# Reading a minibinder interface, swap by swap

The target was an anti-sigma factor antagonist from Eubacteriales.

Target sequence: MQITHESYEDRLVLHYCGELDHHAARQAMDYAENLAVLYPSVRFMLDLSGLTFMDSSGLAVVLNLYRILQRSGRTMAVYGCPKQPLRVFQAAGIPKIIPFEEEVTC

Starting minibinder sequence: SIPFDPEKFRNRGRSAEDLRRPLRFITGFYREFVREMRAQGGGPEFARRLALVAEALARQLAALN

A model of the two together, with the target as the first chain:
Amino acid sequence: MQITHESYEDRLVLHYCGELDHHAARQAMDYAENLAVLYPSVRFMLDLSGLTFMDSSGLAVVLNLYRILQRSGRTMAVYGCPKQPLRVFQAAGIPKIIPFEEEVTC
Amino acid sequence: SIPFDPEKFRNRGRSAEDLRRPLRFITGFYREFVREMRAQGGGPEFARRLALVAEALARQLAALN
């Protein structure tokens, strides 16, 4: 599991790469929470295009970030979500509350 | 039908005890999240779907015994 980010004036891009499972969930949550504290006024762009697998722990990571941002009136969107993770999100109804987009282009 | 590698899982050295703690943590997360959503008057259908996830996780946790 690799986690990286890029910060901009109005947004933060957060990249999760690899398997987002029970083992990786705490690290992934902590990373996103720290960024939400460090960058309190930006919207979050969650890039999932590098995920090779996700389960209900990965869903919890995304929900935790959503909850943190909602409490401060901030927004997020998910980008590049692969088919297997997308099925997990769809089964839980997540796209009804968090926008899911294709890859970001100009 | 995602390709999988049973050698990868078999060679991880994971035991039921190694999986129990993370699985308990995530089950607790969903239960707390659902409780908070219901207390705030949030979408009852969405809360119901997440409660089903918590039930499935609790069944997985019980199966480790």
């Amino acid at each position: 599991m690799q986690i990286t980010h890029e910060s901009y004036e109005d947004r933060l891009v957060l990249h999760y790469c690899g398997e987002l499972d029970h083992h990786a969930a705490r690290q992934a949550m902590d990373y996103a929470e720290n960024l939400a504290v460090l960058y309190p006024s930006v919207r979050f762009m969650l890039d999932l295009s590098g995920l090779t697998f996700m389960d209900s722990s990965g869903l919890a990571v995304v929900l935790n970030l959503y909850r943190i941002l909602q409490r401060s009136g901030r927004t997020m969107a998910v980008y590049g979500c692969p088919k297997q993770p997308l099925r997990v999100f769809q089964a839980a109804g997540i796209p009804k509350i968090i926008p899911f987009e294709e890859e970001v282009t100009c | 039908s995602i390709p999988f590698d049973p050698e990868k899982f078999r060679n991880r050295g994971r035991s039921a005890e190694d999986l129990r703690r993370p699985l308990r943590f995530i089950t607790g997360f969903y239960r707390e999240f659902v409780r908070e959503m219901r207390a705030q008057g949030g979408g009852p259908e969405f809360a119901r779907r997440l409660a089903l996830v918590a039930e499935a996780l609790a069944r997985q946790l019980a199966a480790l015994n």

All structures here were computed, and the effects on binding are predictions that no experiment has tested.

## The central helix contacts and the N-terminal loop

Following the binder swaps I2V+L50V, the complex showed severely impaired predicted binding. In the starting design, binder L50 on helix 2 lay against target L63, while binder I2 had no lasting contact. The variant could not be placed reliably on the target. The shorter valine may have failed to reach L63, though the two swaps were not separated. The starting design remained the incumbent, the best so far.

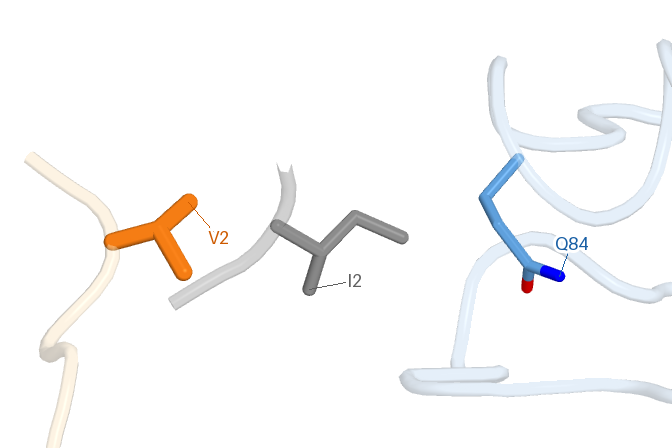
I2V near target Q84, overlaid on the earlier design's pose, with the old side chain gray, the new one orange and target residues blue. In every panel, a dashed line is a polar contact in that particular model; the text follows the consensus of the predictions, so the two can differ.

As a result of R14K+F29I, predicted affinity fell sharply, and again no dependable binding arrangement emerged. Binder R14 had hydrogen-bonded to target H23, and the ring of binder F29, on helix 1, had covered target M29, A60, L63 and N64. Lysine keeps the charge and isoleucine the greasiness, so lost reach and shape were plausible causes.

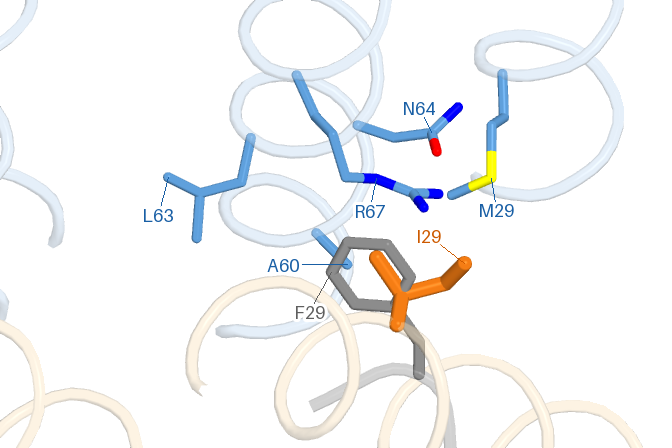
F29I beside target M29, A60, L63, N64 and R67.

The K8H+I26F variant, set against the incumbent, was predicted to be a stronger binder. Binder I26 had touched only target S57, whereas phenylalanine also reached A25 and A60, whose small side chains probably left room for a ring. Binder H8 met target R87, and the neighboring binder F9 settled onto target S56, L59 and V88, although binder R12 lost its salt bridge to target E19. Both swaps were carried forward.

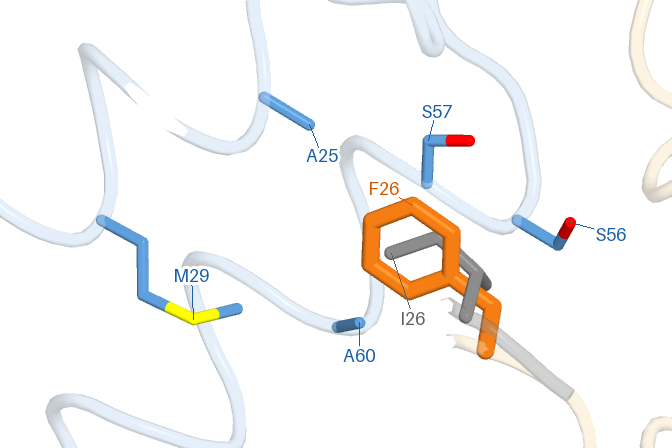
I26F among target A25, M29, S56, S57 and A60.

For F25D+F26S, the predicted outcome was a loss of affinity. Binder D25 gave up the contact with target R26, and binder S26 merely grazed target S57. The binder shifted, its R10 forming salt bridges with target E19 and D21 while its F9 left target L59 and V88. The new charge pairs apparently could not make up for the lost nonpolar packing.

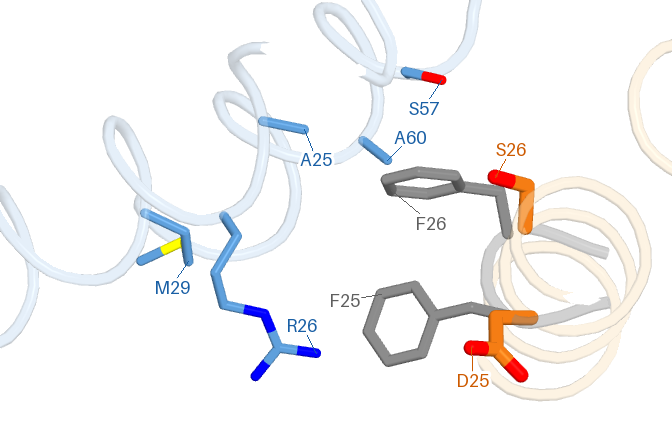
F25D+F26S with target A25, R26, M29, S57 and A60.

Taken as a pair, F29I+L50A appeared to strongly disfavor binding in the model, which found no reliable placement. Binder F29 and L50 had both rested on target L63, one from each helix. Trimming them probably left that leucine poorly covered, in keeping with the earlier losses involving these positions.

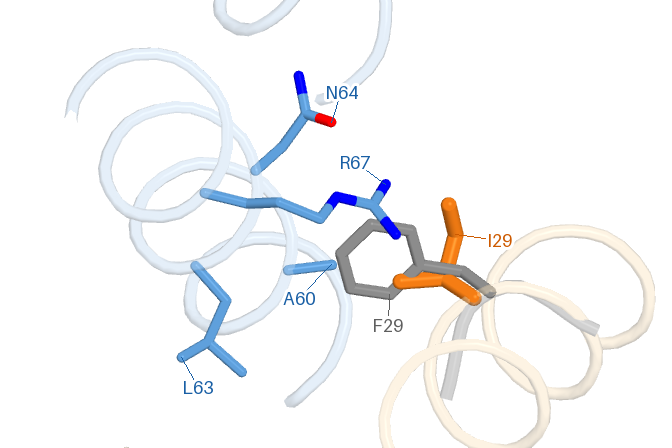
F29I overlaid on the earlier design's pose, near target A60, L63, N64 and R67.

Per the model, F25M+F29Y probably impaired recognition of the target severely. Binder F25 had leaned on target R26, and binder F29 on target A60, L63 and N64; the new contacts were too uncertain to read. Tyrosine adds only a hydroxyl, which can be costly in a snug nonpolar site, but losing the ring at binder position 25 may also have mattered.

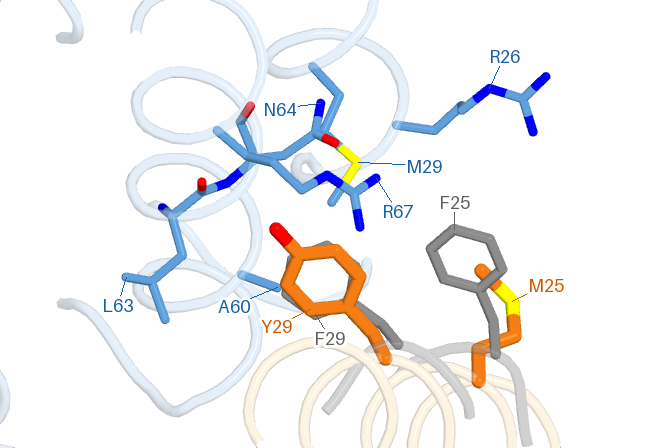
F25M+F29Y with target R26, M29, A60, L63, N64 and R67.

## Around the target's histidines and along the binder's helices

Following N11I+D18E, the complex showed greatly improved predicted binding. In the binder's loop, N11 had hydrogen-bonded to target S56 and S57; isoleucine instead lay against target H22. On helix 1, binder D18 had only brushed H22, but the longer glutamate packed against and hydrogen-bonded to both target H22 and H23. Binder R12 also gained salt bridges to target E19 and D21 and a backbone hydrogen bond to D55, suggesting a better-seated loop. This variant became the incumbent.

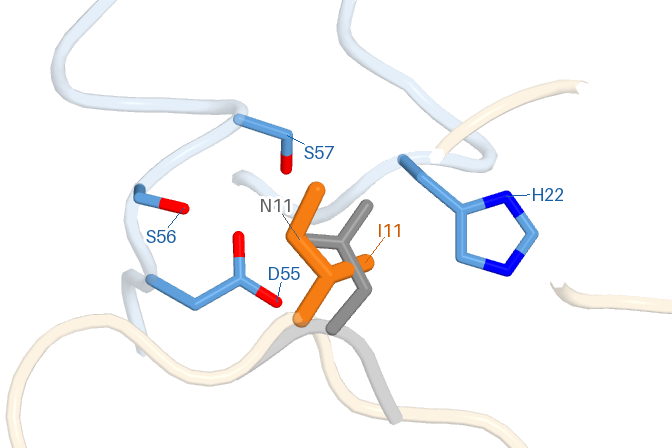
N11I near target H22, D55, S56 and S57.

With E32V+R49K, predicted affinity held, and the incumbent stayed. Binder E32 had no stable partner, and valine only skimmed target R67. On helix 2, binder K49 kept arginine's contact with target A92, but lost the hydrogen bond to the backbone of target A91 and sat near the likewise positive K96. That hydrogen bond therefore seemed dispensable.

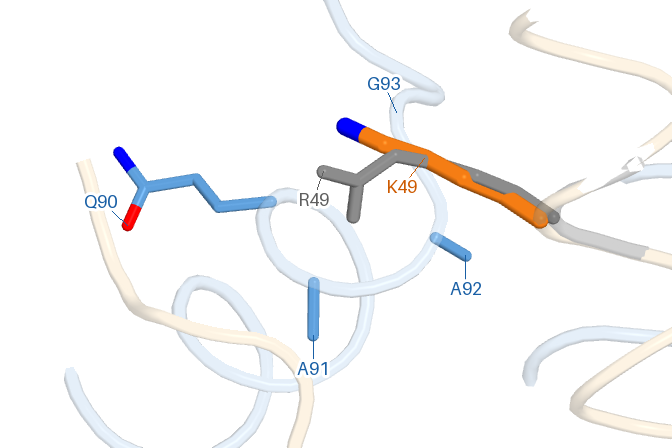
R49K beside target Q90, A91, A92 and G93.

The E18P+F26W variant was a weaker predicted binder than the incumbent. Tryptophan kept phenylalanine's contacts and added target R26 and M29, while proline, with no polar side chain, let go of target H22 and H23. Binder F29 also slipped off target L63. Either the lost histidine contacts or the bulkier ring could have been responsible.

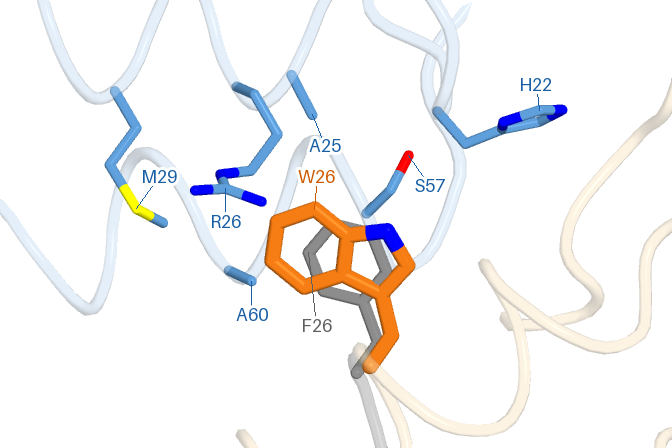
F26W among target H22, A25, R26, M29, S57 and A60.

For Y30T+F33W, the prediction was reduced affinity. Binder Y30 had stretched across target S56, L59, A60 and L63, hydrogen-bonding to the backbone of S56 and A60; threonine kept none of this. Binder W33 added target Y66 to the existing L63 and R67 contacts. The gap left by tyrosine was a likely cause, though tryptophan may have carried its own cost.

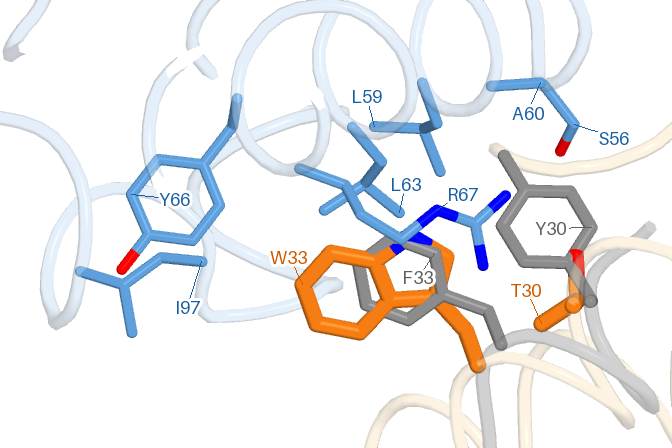
Y30T+F33W with target S56, L59, A60, L63, Y66 and R67.

Taken together, E18D+V53L appeared binding-neutral in the model and were not kept. Binder D18 retained only a hydrogen bond to target H22, binder L53 made just glancing contacts, and binder F9 lost its packing on target S56, L59 and V88. That aspartate could return without evident cost hinted that N11I had mattered in the earlier gain, although V53L clouded the comparison.

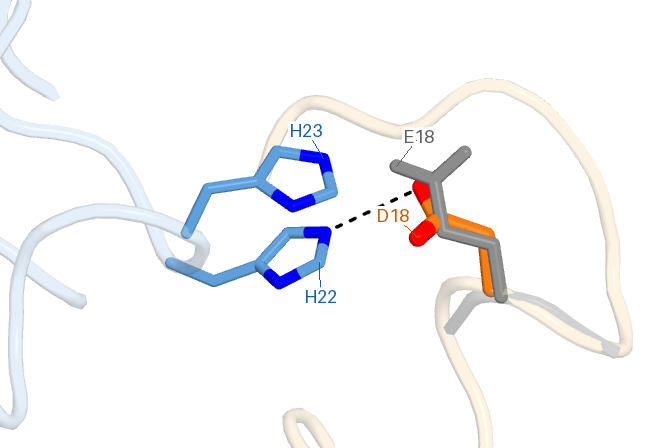
E18D next to target H22 and H23.

## The loop and helix 2

Per the model, P3F+H8F probably left recognition of the target intact, and the incumbent stood. Binder position 3 found no consistent partner with either side chain, while binder position 8 moved from target A91 to R87. With one ring unengaged and the other trading contacts, the added hydrophobic surface seemed to bring little.

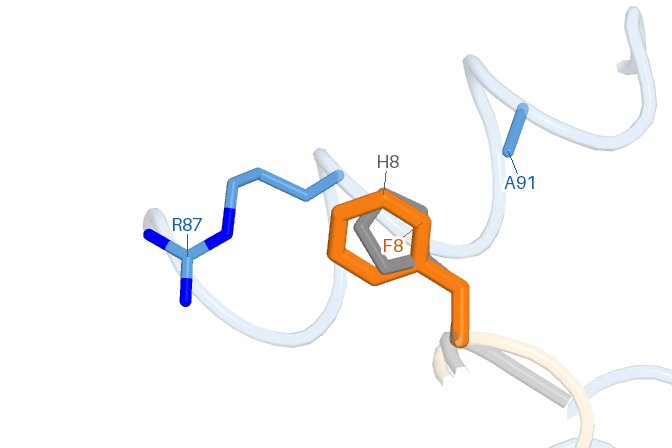
H8F near target R87 and A91.

Following R10G+E18Y, the modeled complex showed impaired binding. Binder R10 had only brushed target D55 and S56, and glycine made a backbone-to-backbone hydrogen bond with S56. However, binder Y18 lost glutamate's hydrogen bonds to both target histidines, and binder F9 lost packing. Since F9 had also loosened in the neutral E18D+V53L variant, the missing carboxylate or a more flexible loop offered a better explanation.

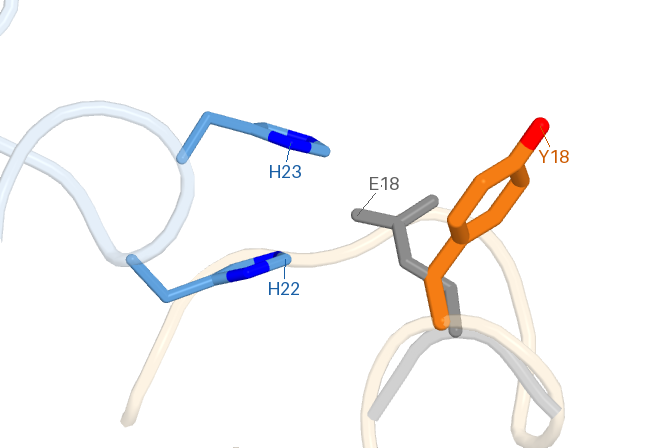
E18Y next to target H22 and H23.

As a result of I11P+A51S, computed affinity dropped steeply. Binder I11 had rested on target H22, which proline scarcely reached. Binder R12 lost its links to target D21 and D55, and binder E18 its hydrogen bond to target H22, although new backbone hydrogen bonds formed nearby. Proline's constrained backbone may have reshaped the loop. Binder position 51 made no lasting contact either way, but serine could have weakened helix 2.

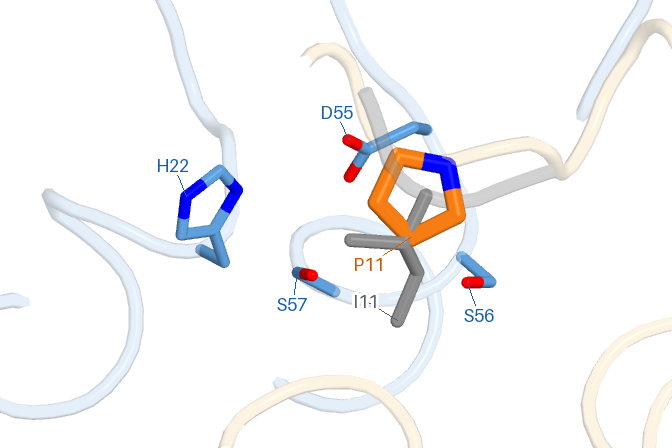
I11P near target H22, D55, S56 and S57.

The R49A+L57R variant, compared with the incumbent, was predicted to be a far weaker binder. Binder A49 lost the hydrogen bond to target A91 and most of the contact with A92, which lysine had preserved. Binder L57 had sat against target S56; arginine hardly did, and binder Y30 stopped packing there too. Both the shortened side chain and the charge introduced at a nonpolar position were plausible causes.

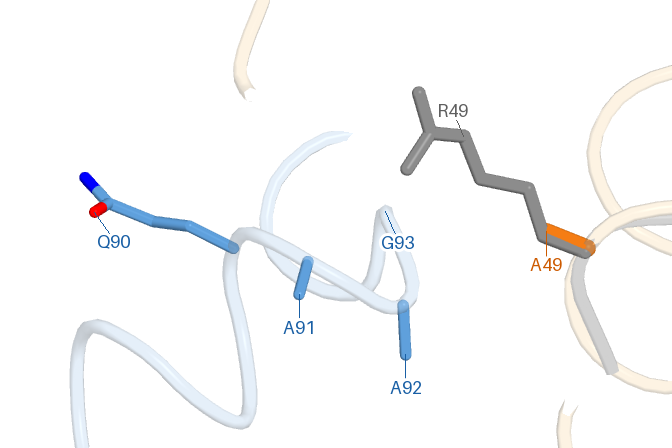
R49A beside target Q90, A91, A92 and G93.

## Near the target's R87, K96 and I97

For H8L+F46V, the predicted outcome was a gain of affinity. Binder L8 lay against target R87, where histidine had touched A91. On helix 2, binder F46 had contacted target I94 and I97, while valine met G93, K96 and I97. Binder M37 now reached target I97, and binder F33 reached target Y66, so the smaller side chain may have let helix 1 settle closer. The effects were not separated, and both swaps entered the new incumbent.

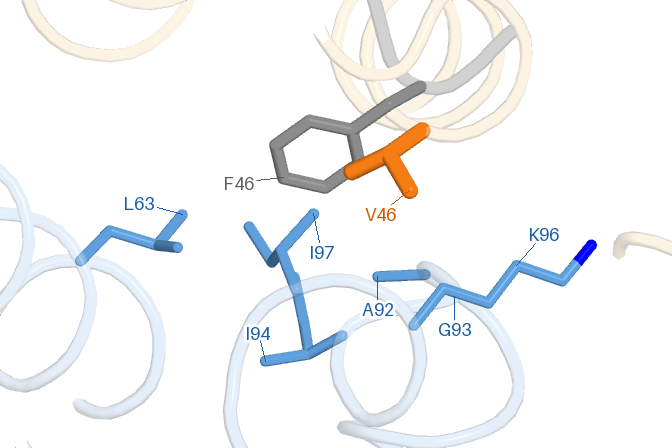
F46V among target L63, A92, G93, I94, K96 and I97.

Taken as a pair, Y30F+M37F appeared neutral for predicted binding and were not adopted. Binder F30 lost tyrosine's hydrogen bonds to the target backbone yet still covered target S56, L59, A60 and L63. Binder F37 touched target I97 as methionine had. Alongside the threonine variant, this suggested that the ring at position 30 mattered more than its hydroxyl.

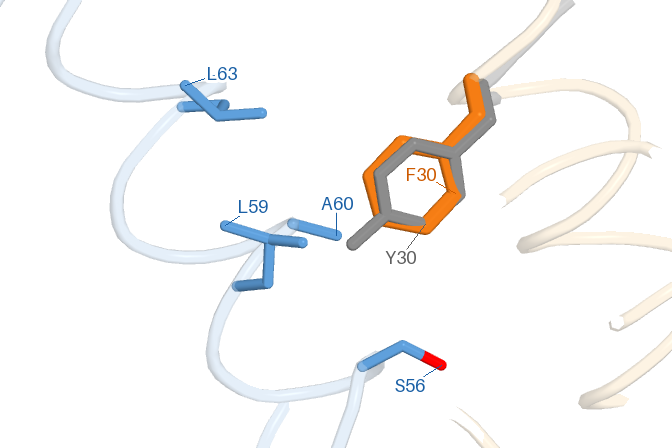
Y30F with target S56, L59, A60 and L63.

Per the model, L8D+G28R probably left recognition unchanged, so the incumbent remained. Binder D8 kept leucine's contact with target R87 and added a salt bridge, while binder position 28 stayed unengaged. A charge pair exposed to solvent often barely repays the cost of shedding water, which may have been the case here.

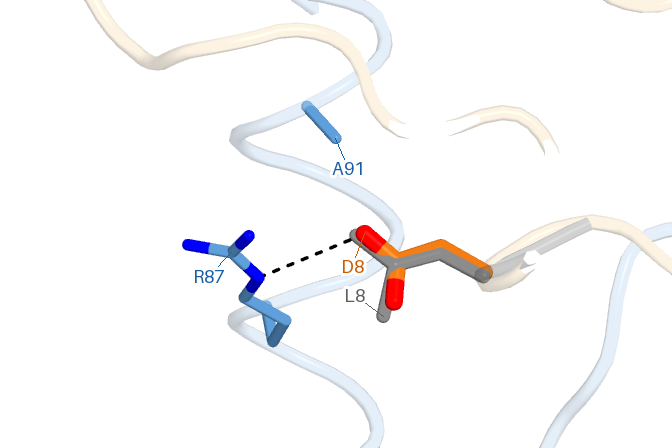
L8D near target R87 and A91.

Following G28E+G43D, the complex showed essentially unchanged predicted binding, and neither swap was kept. Neither binder glycine had held a steady contact. Glutamate found none either, while binder D43, in the loop between the helices, formed a salt bridge with target K96. Again, an added charge pair brought no evident benefit.

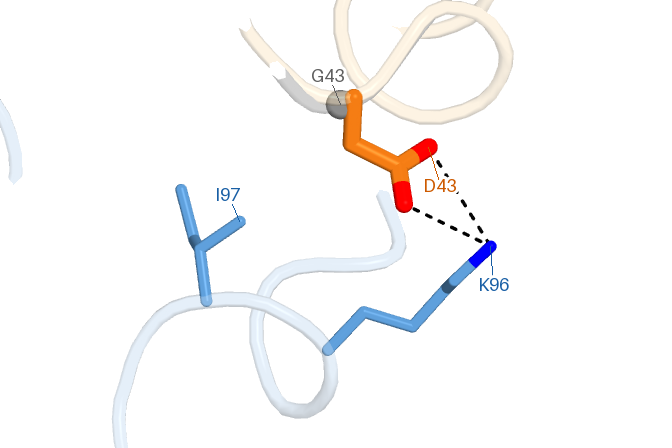
G43D beside target K96 and I97.

## The whole interface

The best design overall carried H8L+F46V on top of K8H+I26F and N11I+D18E, a net change of K8L+N11I+D18E+I26F+F46V. It was predicted to bind far better than the start, and its interface was modeled with confidence.

Final sequence: SIPFDPELFRIRGRSAEELRRPLRFFTGFYREFVREMRAQGGGPEVARRLALVAEALARQLAALN

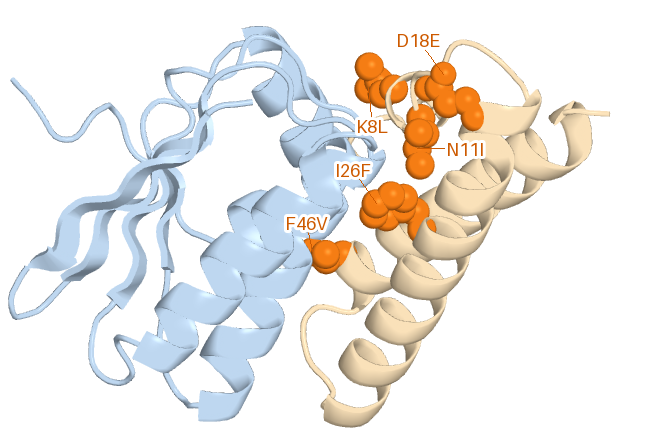
The final complex, with the target pale blue, the binder pale orange and side chains that differ from the start as orange spheres.

The predictions favored a binder that laid aromatic rings along the target helix running from S56 to R67. That meant phenylalanine at binder positions 26, 29 and 33, tyrosine or phenylalanine at 30, and support from leucines at 50 and 57. Near target I97, the favored design had a compact valine at binder position 46, while binder position 49 accepted arginine or lysine, both long enough to lie against target A92.

Around target H22 and H23, the predictions favored isoleucine at binder position 11 and an acidic side chain at 18. In the best design, binder R12 paired with target E19 and D21, binder E36 paired with target R67 and R71, and binder F9 covered target L59 and V88, though none of these three was itself swapped.

Because swaps came in pairs, the warnings are inferences. The predictions disfavored variants that shrank the central rings or binder L50, added a hydroxyl at position 29, put proline at 11 or 18, removed the acid at 18, or combined a short residue at 49 with a charge at 57. Variants adding salt bridges to target R87 or K96 made no predicted headway, so the models pointed to preserving close nonpolar packing and a well-seated loop first.